# Editing a minibinder against a DUF3617 domain

A surface built largely from β-strands and rich in glycine poses an awkward chemical problem. With side chains missing, much of what a binder meets is backbone, and any polar group it covers needs a new partner to replace water. The site considered here, on a DUF3617 domain-containing protein from Sphingomonadales, mixes such strands with nonpolar and charged side chains. The binder is a 69-residue minibinder. All structures and outcomes here are computational predictions, and none has been measured in an experiment.

Target sequence: MRSLLLRAALGLGIGLAATAAASPETARDLSALSALDSGRWQIRDLDSGASQTLCVGDRRVLMQIRHGAAQCEWTVIRNEARQSTITYSCPNGSGRTAMRLETPRLAQIDSQGVLNGIPYGMRAEARRTGACR

Starting binder sequence: QFSLFSSLSSSDRRRFYEEYKRIKRRNPNSSPSEIKEELIEFFKKDLGIDLDEEDKEQLEFYLELLFNQ

In silico complex, binder last:
Amino acid sequence: MRSLLLRAALGLGIGLAATAAASPETARDLSALSALDSGRWQIRDLDSGASQTLCVGDRRVLMQIRHGAAQCEWTVIRNEARQSTITYSCPNGSGRTAMRLETPRLAQIDSQGVLNGIPYGMRAEARRTGACR
Amino acid sequence: QFSLFSSLSSSDRRRFYEEYKRIKRRNPNSSPSEIKEELIEFFKKDLGIDLDEEDKEQLEFYLELLFNQ
């Protein structure tokens, strides 16, 4: 799934961007993303082992973690019950995120992009660990 | 599956971008393919990394992002 999605998302992203002149904002009703619970989430980078905590009210922040709350334009590549894939263009860079829903409190996230010109890659496990205050 | 840049330190990722900028400054009309070939050599010589074909595909993706800025 992830490997095929990564390569297909690149091709599909380019193709869908060419055919999707529609507003990216109205396409942000992502089924898998909507199924996630709000709250306190731990994001564990699977390559480095580093962890960070996010208070997630707007689940959309999970699709652009490295860009935070920046105003990004999304193009939906894949919108399935347990899989969401987008590309995004932000003021300080752009990228692609594939998110796989395992449970409403557990997701796998694969993001690749550039931030201020510097490339990043992140494979992460996102797990809801509690409530925000 | 690991991505090319997720296994690099933040310092090495910055060195990649600085090298990209140097290549562009030397040859402003370089094609993405020409820049890609120079960066493959940078990975090998400066970072000690021999890119496989999947890595090269990921490099192409990042170059597209940089060119479309």
């Amino acid at each position: 799934m992830r490997s095929l999605l990564l390569r297909a998302a690149l091709g599909l992203g380019i193709g869908l961007a060419a055919t999707a002149a529609a507003s990216p904002e109205t396409a942000r009703d992502l089924s898998a993303l909507s199924a996630l619970d709000s709250g306190r989430w731990q994001i564990r980078d699977l390559d480095s082992g580093a962890s960070q905590t996010l208070c997630v009210g707007d689940r959309r922040v999970l699709m652009q973690i490295r860009h935070g709350a920046a105003q990004c334009e999304w193009t939906v590549i894949r919108n399935e019950a347990r899989q969401s894939t987008i590309t995004y263009s932000c003021p300080n860079g752009s990228g692609r995120t594939a998110m796989r829903l395992e449970t409403p409190r557990l997701a796998q996230i694969d993001s690749q992009g550039v931030l201020n010109g510097i490339p990043y890659g992140m494979r992460a496990e996102a797990r809801r660990t509690g409530a925000c205050r | 599956q690991f991505s090319l840049f997720s296994s690099l330190s933040s310092s090495d990722r910055r060195r990649f971008y600085e090298e990209y900028k140097r290549i562009k400054r030397r040859n402003p009309n370089s094609s993405p393919s020409e820049i890609k070939e120079e960066l493959i050599e940078f990975f090998k010589k400066d970072l000690g990394i021999d890119l496989d074909e999947e890595d090269k595909e990921q490099l192409e993706f990042y170059l597209e992002l940089l060119f479309n800025q």

Each design edits the parent sequence, meaning the best binder so far. The starting binder has no reliable placement on the target, so comparisons between it and other unplaced designs deserve caution.

Design 1. Q1M and S3M put methionines in the binder's N-terminal loop, and Y62H changes helix 3. None of the old residues has a known target partner. The triple mutant is predicted to bind less avidly than the parent sequence. It also lacks a reliable pose, so no contact explains the decline, and the edits are dropped.

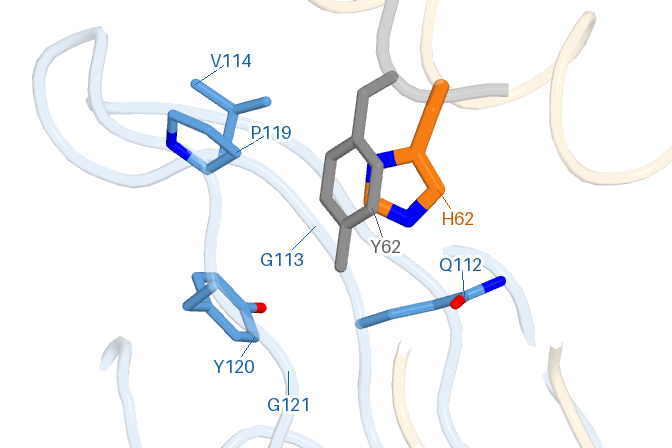
Y62H near target Q112, G113, P119 and Y120, with the old side chain gray, the new one orange and target residues blue. Only one of the repeated predictions is pictured each time, with dashes for its possible hydrogen bonds; the description keeps to bonds found in a majority of the models.

Design 2. F61I and L66F swap an aromatic side chain for an aliphatic one, and the reverse, at helix 3 positions with no established contacts. Applied to this binder, the pair is predicted to be detrimental. The pose stays uncertain, and neither edit can be blamed alone.

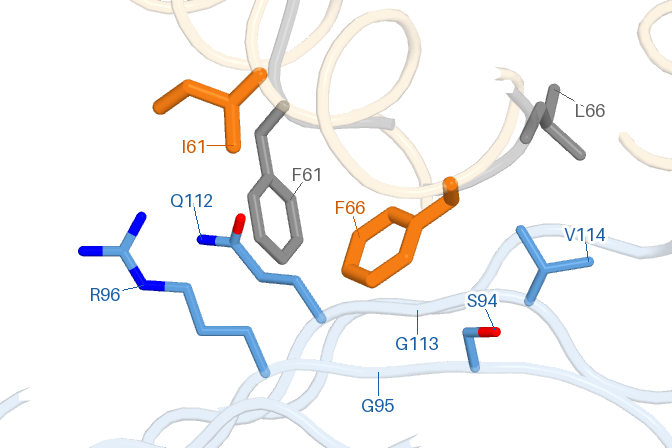
F61I and L66F near target S94, R96, Q112 and V114, with the old binder laid onto the new pose.

Design 3. R14I and Y17W in helix 1 come with E57Y in helix 3, replacing residues whose partners are unknown. As far as predicted binding goes, the set is unfavorable. Trading charges for hydrophobic bulk does not produce a dependable pose here.

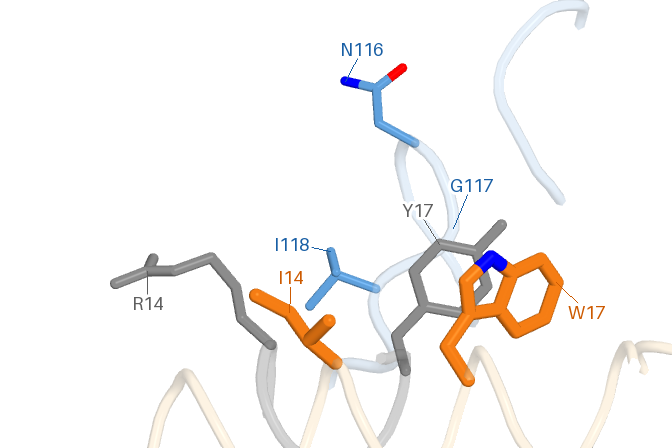
R14I and Y17W beside target N116, G117 and I118.

Design 4. S3H in the N-terminal loop and R13W in helix 1 install rings where no contact can yet be assigned. Against the parent sequence, the modelled binding is weaker. The binder remains unplaced, leaving the cause open.

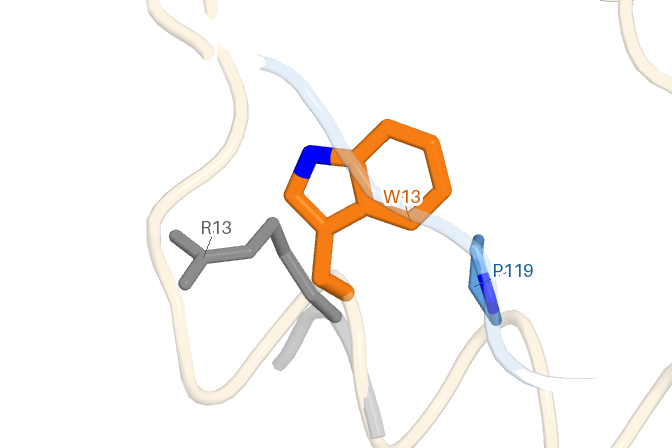
R13W near target P119, with the old binder laid onto the new pose.

Design 5. Y17F removes a hydroxyl from helix 1, and F61V shrinks a helix 3 side chain; neither old residue has a defined partner. Introduced together, they are expected to impair binding. With no trustworthy pose, the two effects cannot be explained or separated.

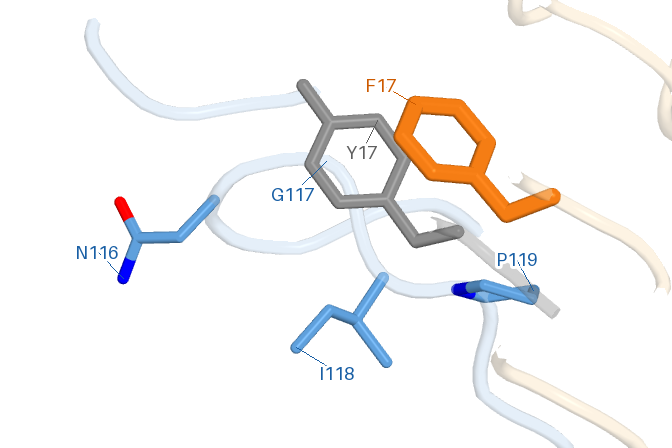
Y17F beside target N116, G117, I118 and P119.

Design 6. F5H makes a ring in the N-terminal loop smaller and more polar, at a position without known contacts. The mutant is expected to bind less avidly than the parent sequence. Lost hydrophobic surface could be responsible, but there is no reliable interface against which to check that idea.

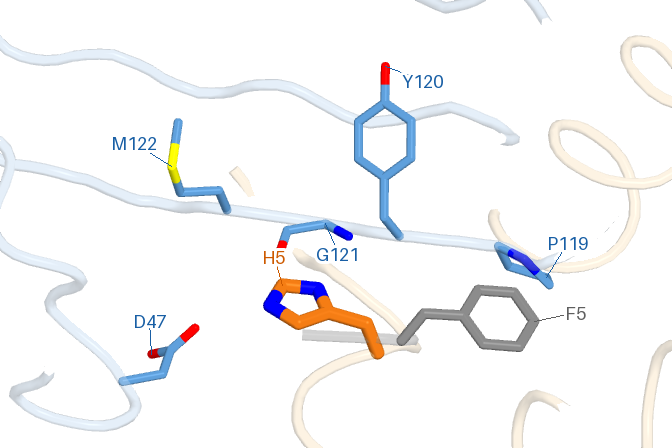
F5H near target D47, P119, Y120 and G121.

Design 7. S6L in the same loop accompanies another try of E57Y, and neither old residue has an assigned partner. The combination is predicted to be detrimental to binding. No firm pose emerges. E57Y has now appeared in two unfavorable designs, though never alone.

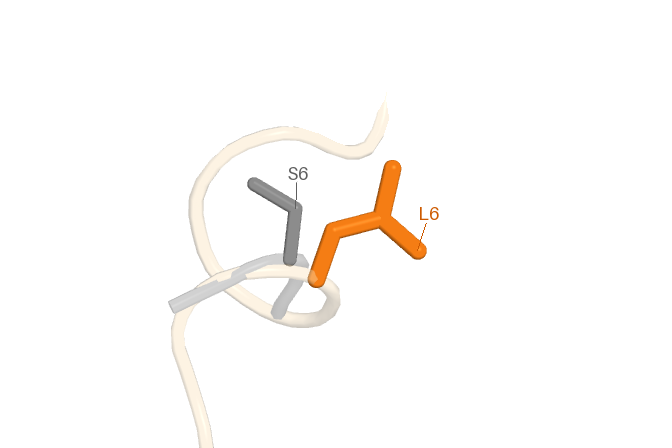
S6L with the old binder laid onto the new pose and no target residue close enough to draw.

Design 8. S6E puts a negative charge in place of that same serine, whose contacts are still undefined. For binding the target, the edit is computed to be unfavorable. The placement is too uncertain to show what the carboxylate meets.

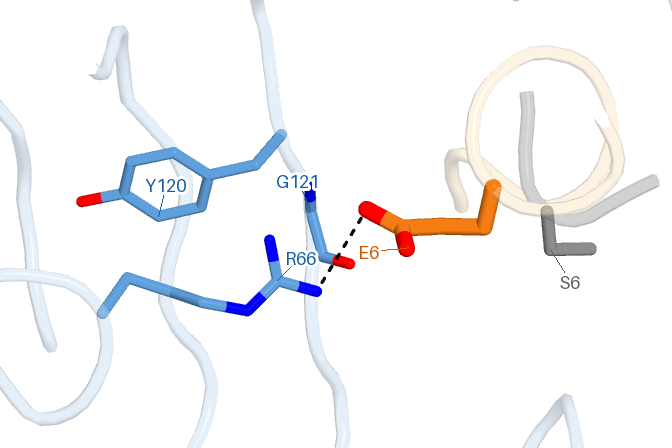
S6E near target R66, Y120 and G121.

Design 9. L65F enlarges a hydrophobic residue of helix 3 that has no established partner. Compared with the parent sequence, predicted binding is weaker. Again no contacts account for it, and the starting sequence remains the parent.

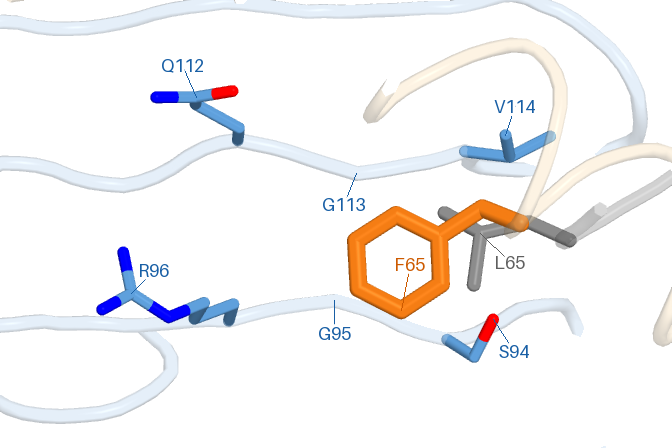
L65F near target S94, G95, G113 and V114.

Design 10. S7H and S30A change loop serines, while Q58S shortens a side chain in helix 3; none has a known contact beforehand. Together they are predicted to improve binding, and a credible pose appears. Binder H7 rests against target D47 and hydrogen-bonds to it. Binder S58 hydrogen-bonds to target Q112, partly through backbone, while A30 makes no lasting contact. The new polar contacts may help fix the binder's position, although no edit is tested alone. All three carry forward.

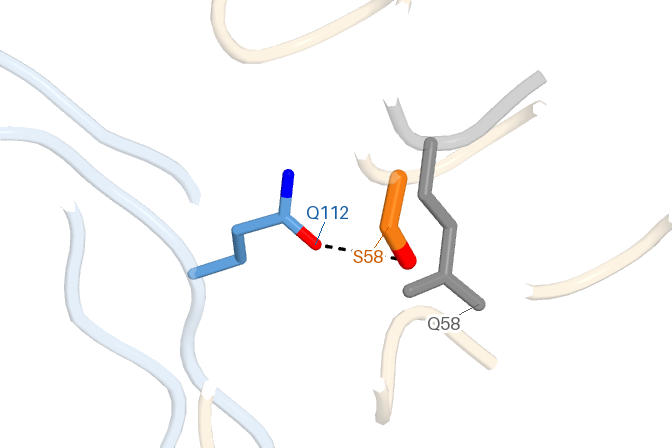
Q58S beside target Q112.

Design 11. F2E and S6R both alter the N-terminal loop. Binder F2 lies against target R96 and Q112, while binder S6 hydrogen-bonds to target D47 and touches G121. The double mutant is predicted to bind far more avidly than the parent sequence. R6 forms a salt bridge with target D47 and lies along G121 and R123, despite sharing the charge of R123. E2 only grazes Q112. The surrounding contacts shift too. Binder Q1 gains a backbone hydrogen bond to target Q112, S3 settles against Q112, and Y62 reaches G113, while binder H7 leaves D47 and F5 leaves Y120. The salt bridge is a plausible source of the gain and would fit the poorer predictions with leucine or glutamate at position 6, but F2E may contribute. Both edits are kept.

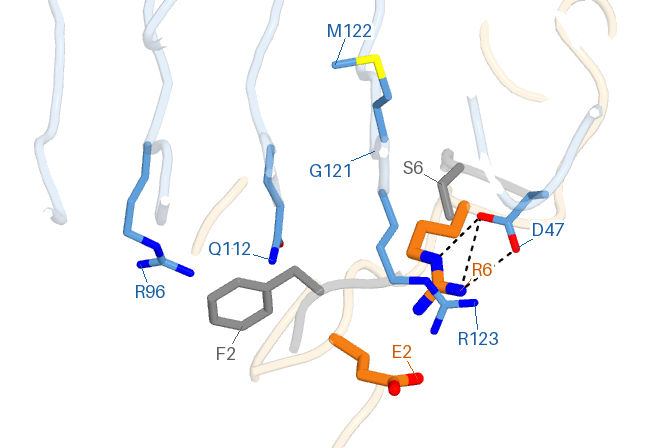
F2E and S6R among target D47, R96, Q112, G121 and R123.

Design 12. L63V shortens a helix 3 residue that makes no persistent contact with the target. Applied to this binder, it is predicted to be beneficial. V63 does not engage the target either, so contacts do not explain the gain; an indirect effect on the binder's own packing is possible. The edit joins the parent sequence.

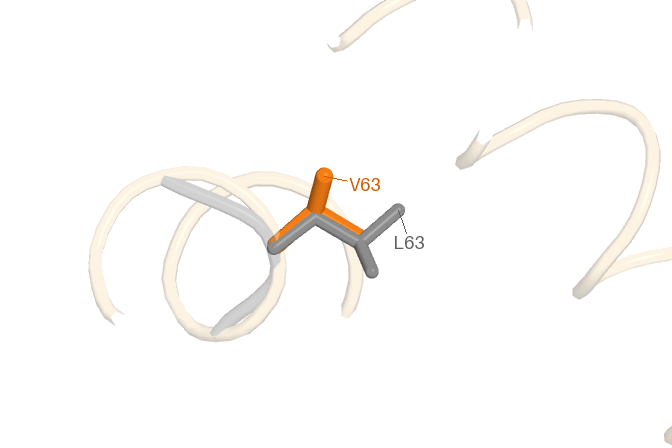
L63V, with no target residue close enough to draw.

Design 13. Y62F removes the hydroxyl from a helix 3 tyrosine that lies against target G113, P119 and Y120 and hydrogen-bonds to the Y120 backbone. As far as predicted binding goes, this is strongly detrimental. F62 still touches G113 and P119 but loses both the bond and the packing with Y120, and binder R6 no longer packs against target D47. Since only an oxygen atom is removed, the hydroxyl probably anchors the ring by satisfying the target's backbone. The tyrosine stays.

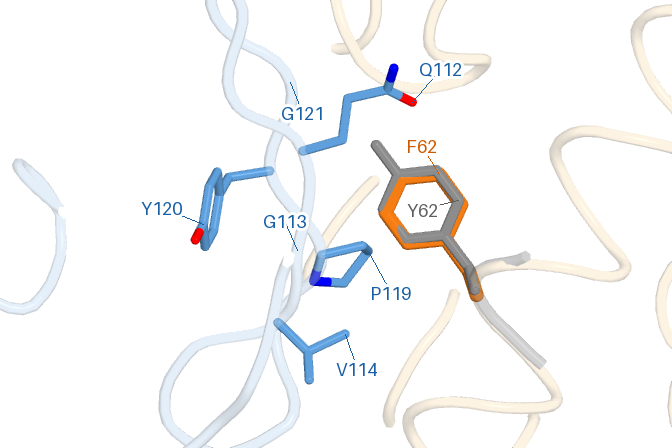
Y62F among target G113, P119, Y120 and G121.

Design 14. R13E and F16L in helix 1 come with Y62L. All three old residues touch target P119; binder R13 also hydrogen-bonds to the P119 backbone, near the like-charged target R66, and Y62 bonds to the Y120 backbone. Against the parent sequence, modelled binding is far weaker, and the pose becomes unreliable. Glutamate and leucine cannot donate those side-chain hydrogen bonds, which may outweigh any attraction between E13 and R66. The loss of Y62 could be enough by itself, so the other edits cannot be judged. None is kept.

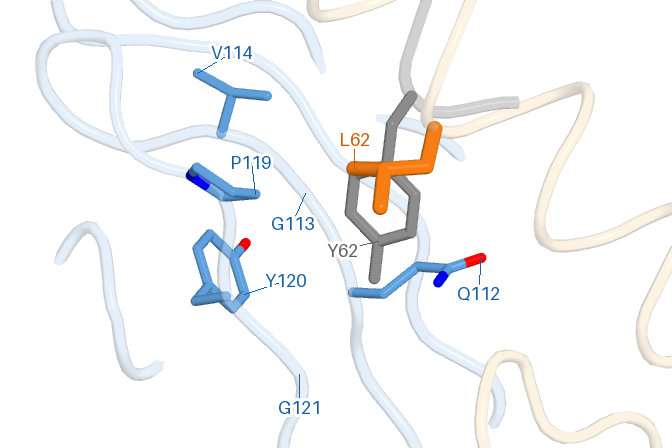
Y62L near target G113, P119, Y120 and G121.

Design 15. Q1M, S58D and V63I are made together. Binder Q1 has its backbone hydrogen bond to target Q112, S58 by now only brushes Q112, and V63 has no regular partner. The set is expected to impair binding severely. M1 loses the bond and merely skims target R96, D110 and Q112. D58 gains a hydrogen bond to Q112, binder S3 meets target G121, and I63 stays out of contact. The lost bond, the added charge or the renewed bulk at position 63 could each matter; the contacts do not decide among them. The parent sequence stands.

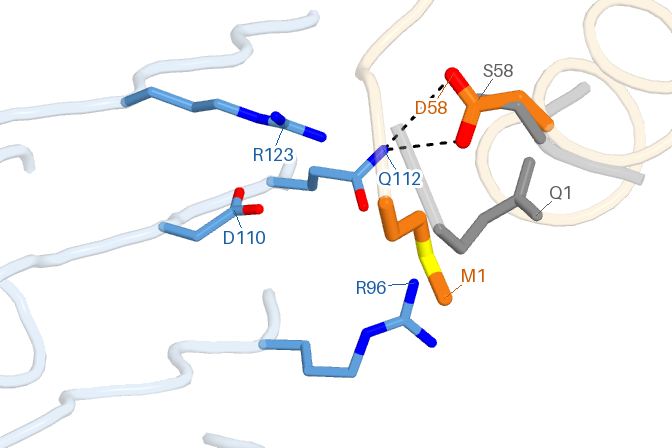
Q1M and S58D near target R96, D110, Q112 and R123.

Design 16. R13N shortens the binder arginine that touches target P119 and bonds to its backbone, and L66V trims a helix 3 leucine resting on target V114 and G117. The mutant is predicted to bind far less avidly than the parent sequence. No dependable pose survives. Both replacements may be too short to reach their partners, though their shares of the loss are unknown, and both are dropped.

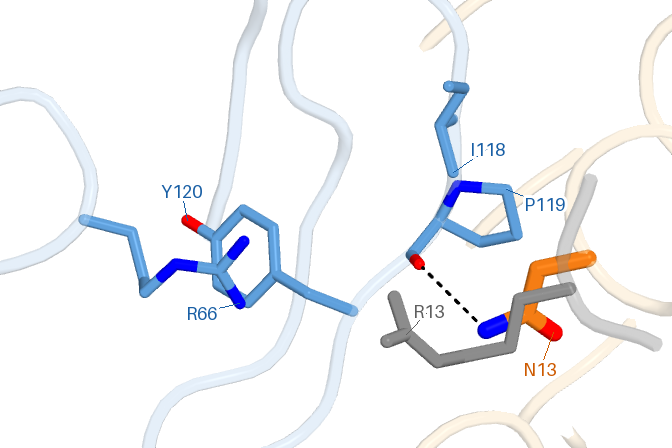
R13N near target R66, I118, P119 and Y120.

The best binder overall is design 12, which carries F2E, S6R, S7H, S30A, Q58S and L63V. It has a confidently modelled interface and is predicted to bind far better than the starting sequence.

Final binder sequence: QESLFRHLSSSDRRRFYEEYKRIKRRNPNASPSEIKEELIEFFKKDLGIDLDEEDKESLEFYVELLFNQ

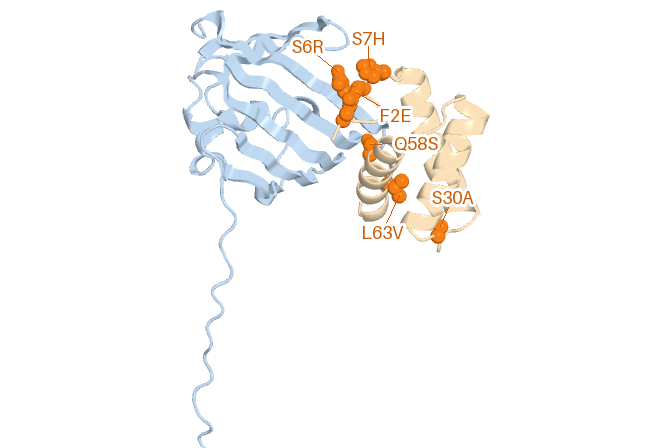
The final complex, with the target pale blue, the binder pale orange and side chains that differ from the start as orange spheres.

The predictions favor a binder that covers the target's stretch from Q112 to G121 with nonpolar surface while supplying hydrogen bonds to its backbone. The clearest requirement is tyrosine at binder position 62, with its hydroxyl directed at the Y120 backbone. Long, donor-bearing arginines appear suited to position 6, pairing with target D47, and position 13, reaching the P119 backbone, even with target arginines nearby. Neither was isolated by a single edit.

Around these, binder F5 and F16 cover target P119, R14 and Y17 lie on I118, F61 meets R96 and Q112, and the leucines at 65 and 66 cover V114 and neighboring glycines. Binder Q1 and S3 add contacts at Q112. Support for these side chains rests mainly on the modelled pose, since their replacements came in groups or before a reliable pose existed. Away from the interface, valine is favored over leucine at position 63. Above all, the predictions argue against removing the Y62 hydroxyl, and they caution against shortening the side chains around target P119 and V114 or adding hydrophobic bulk without a defined partner.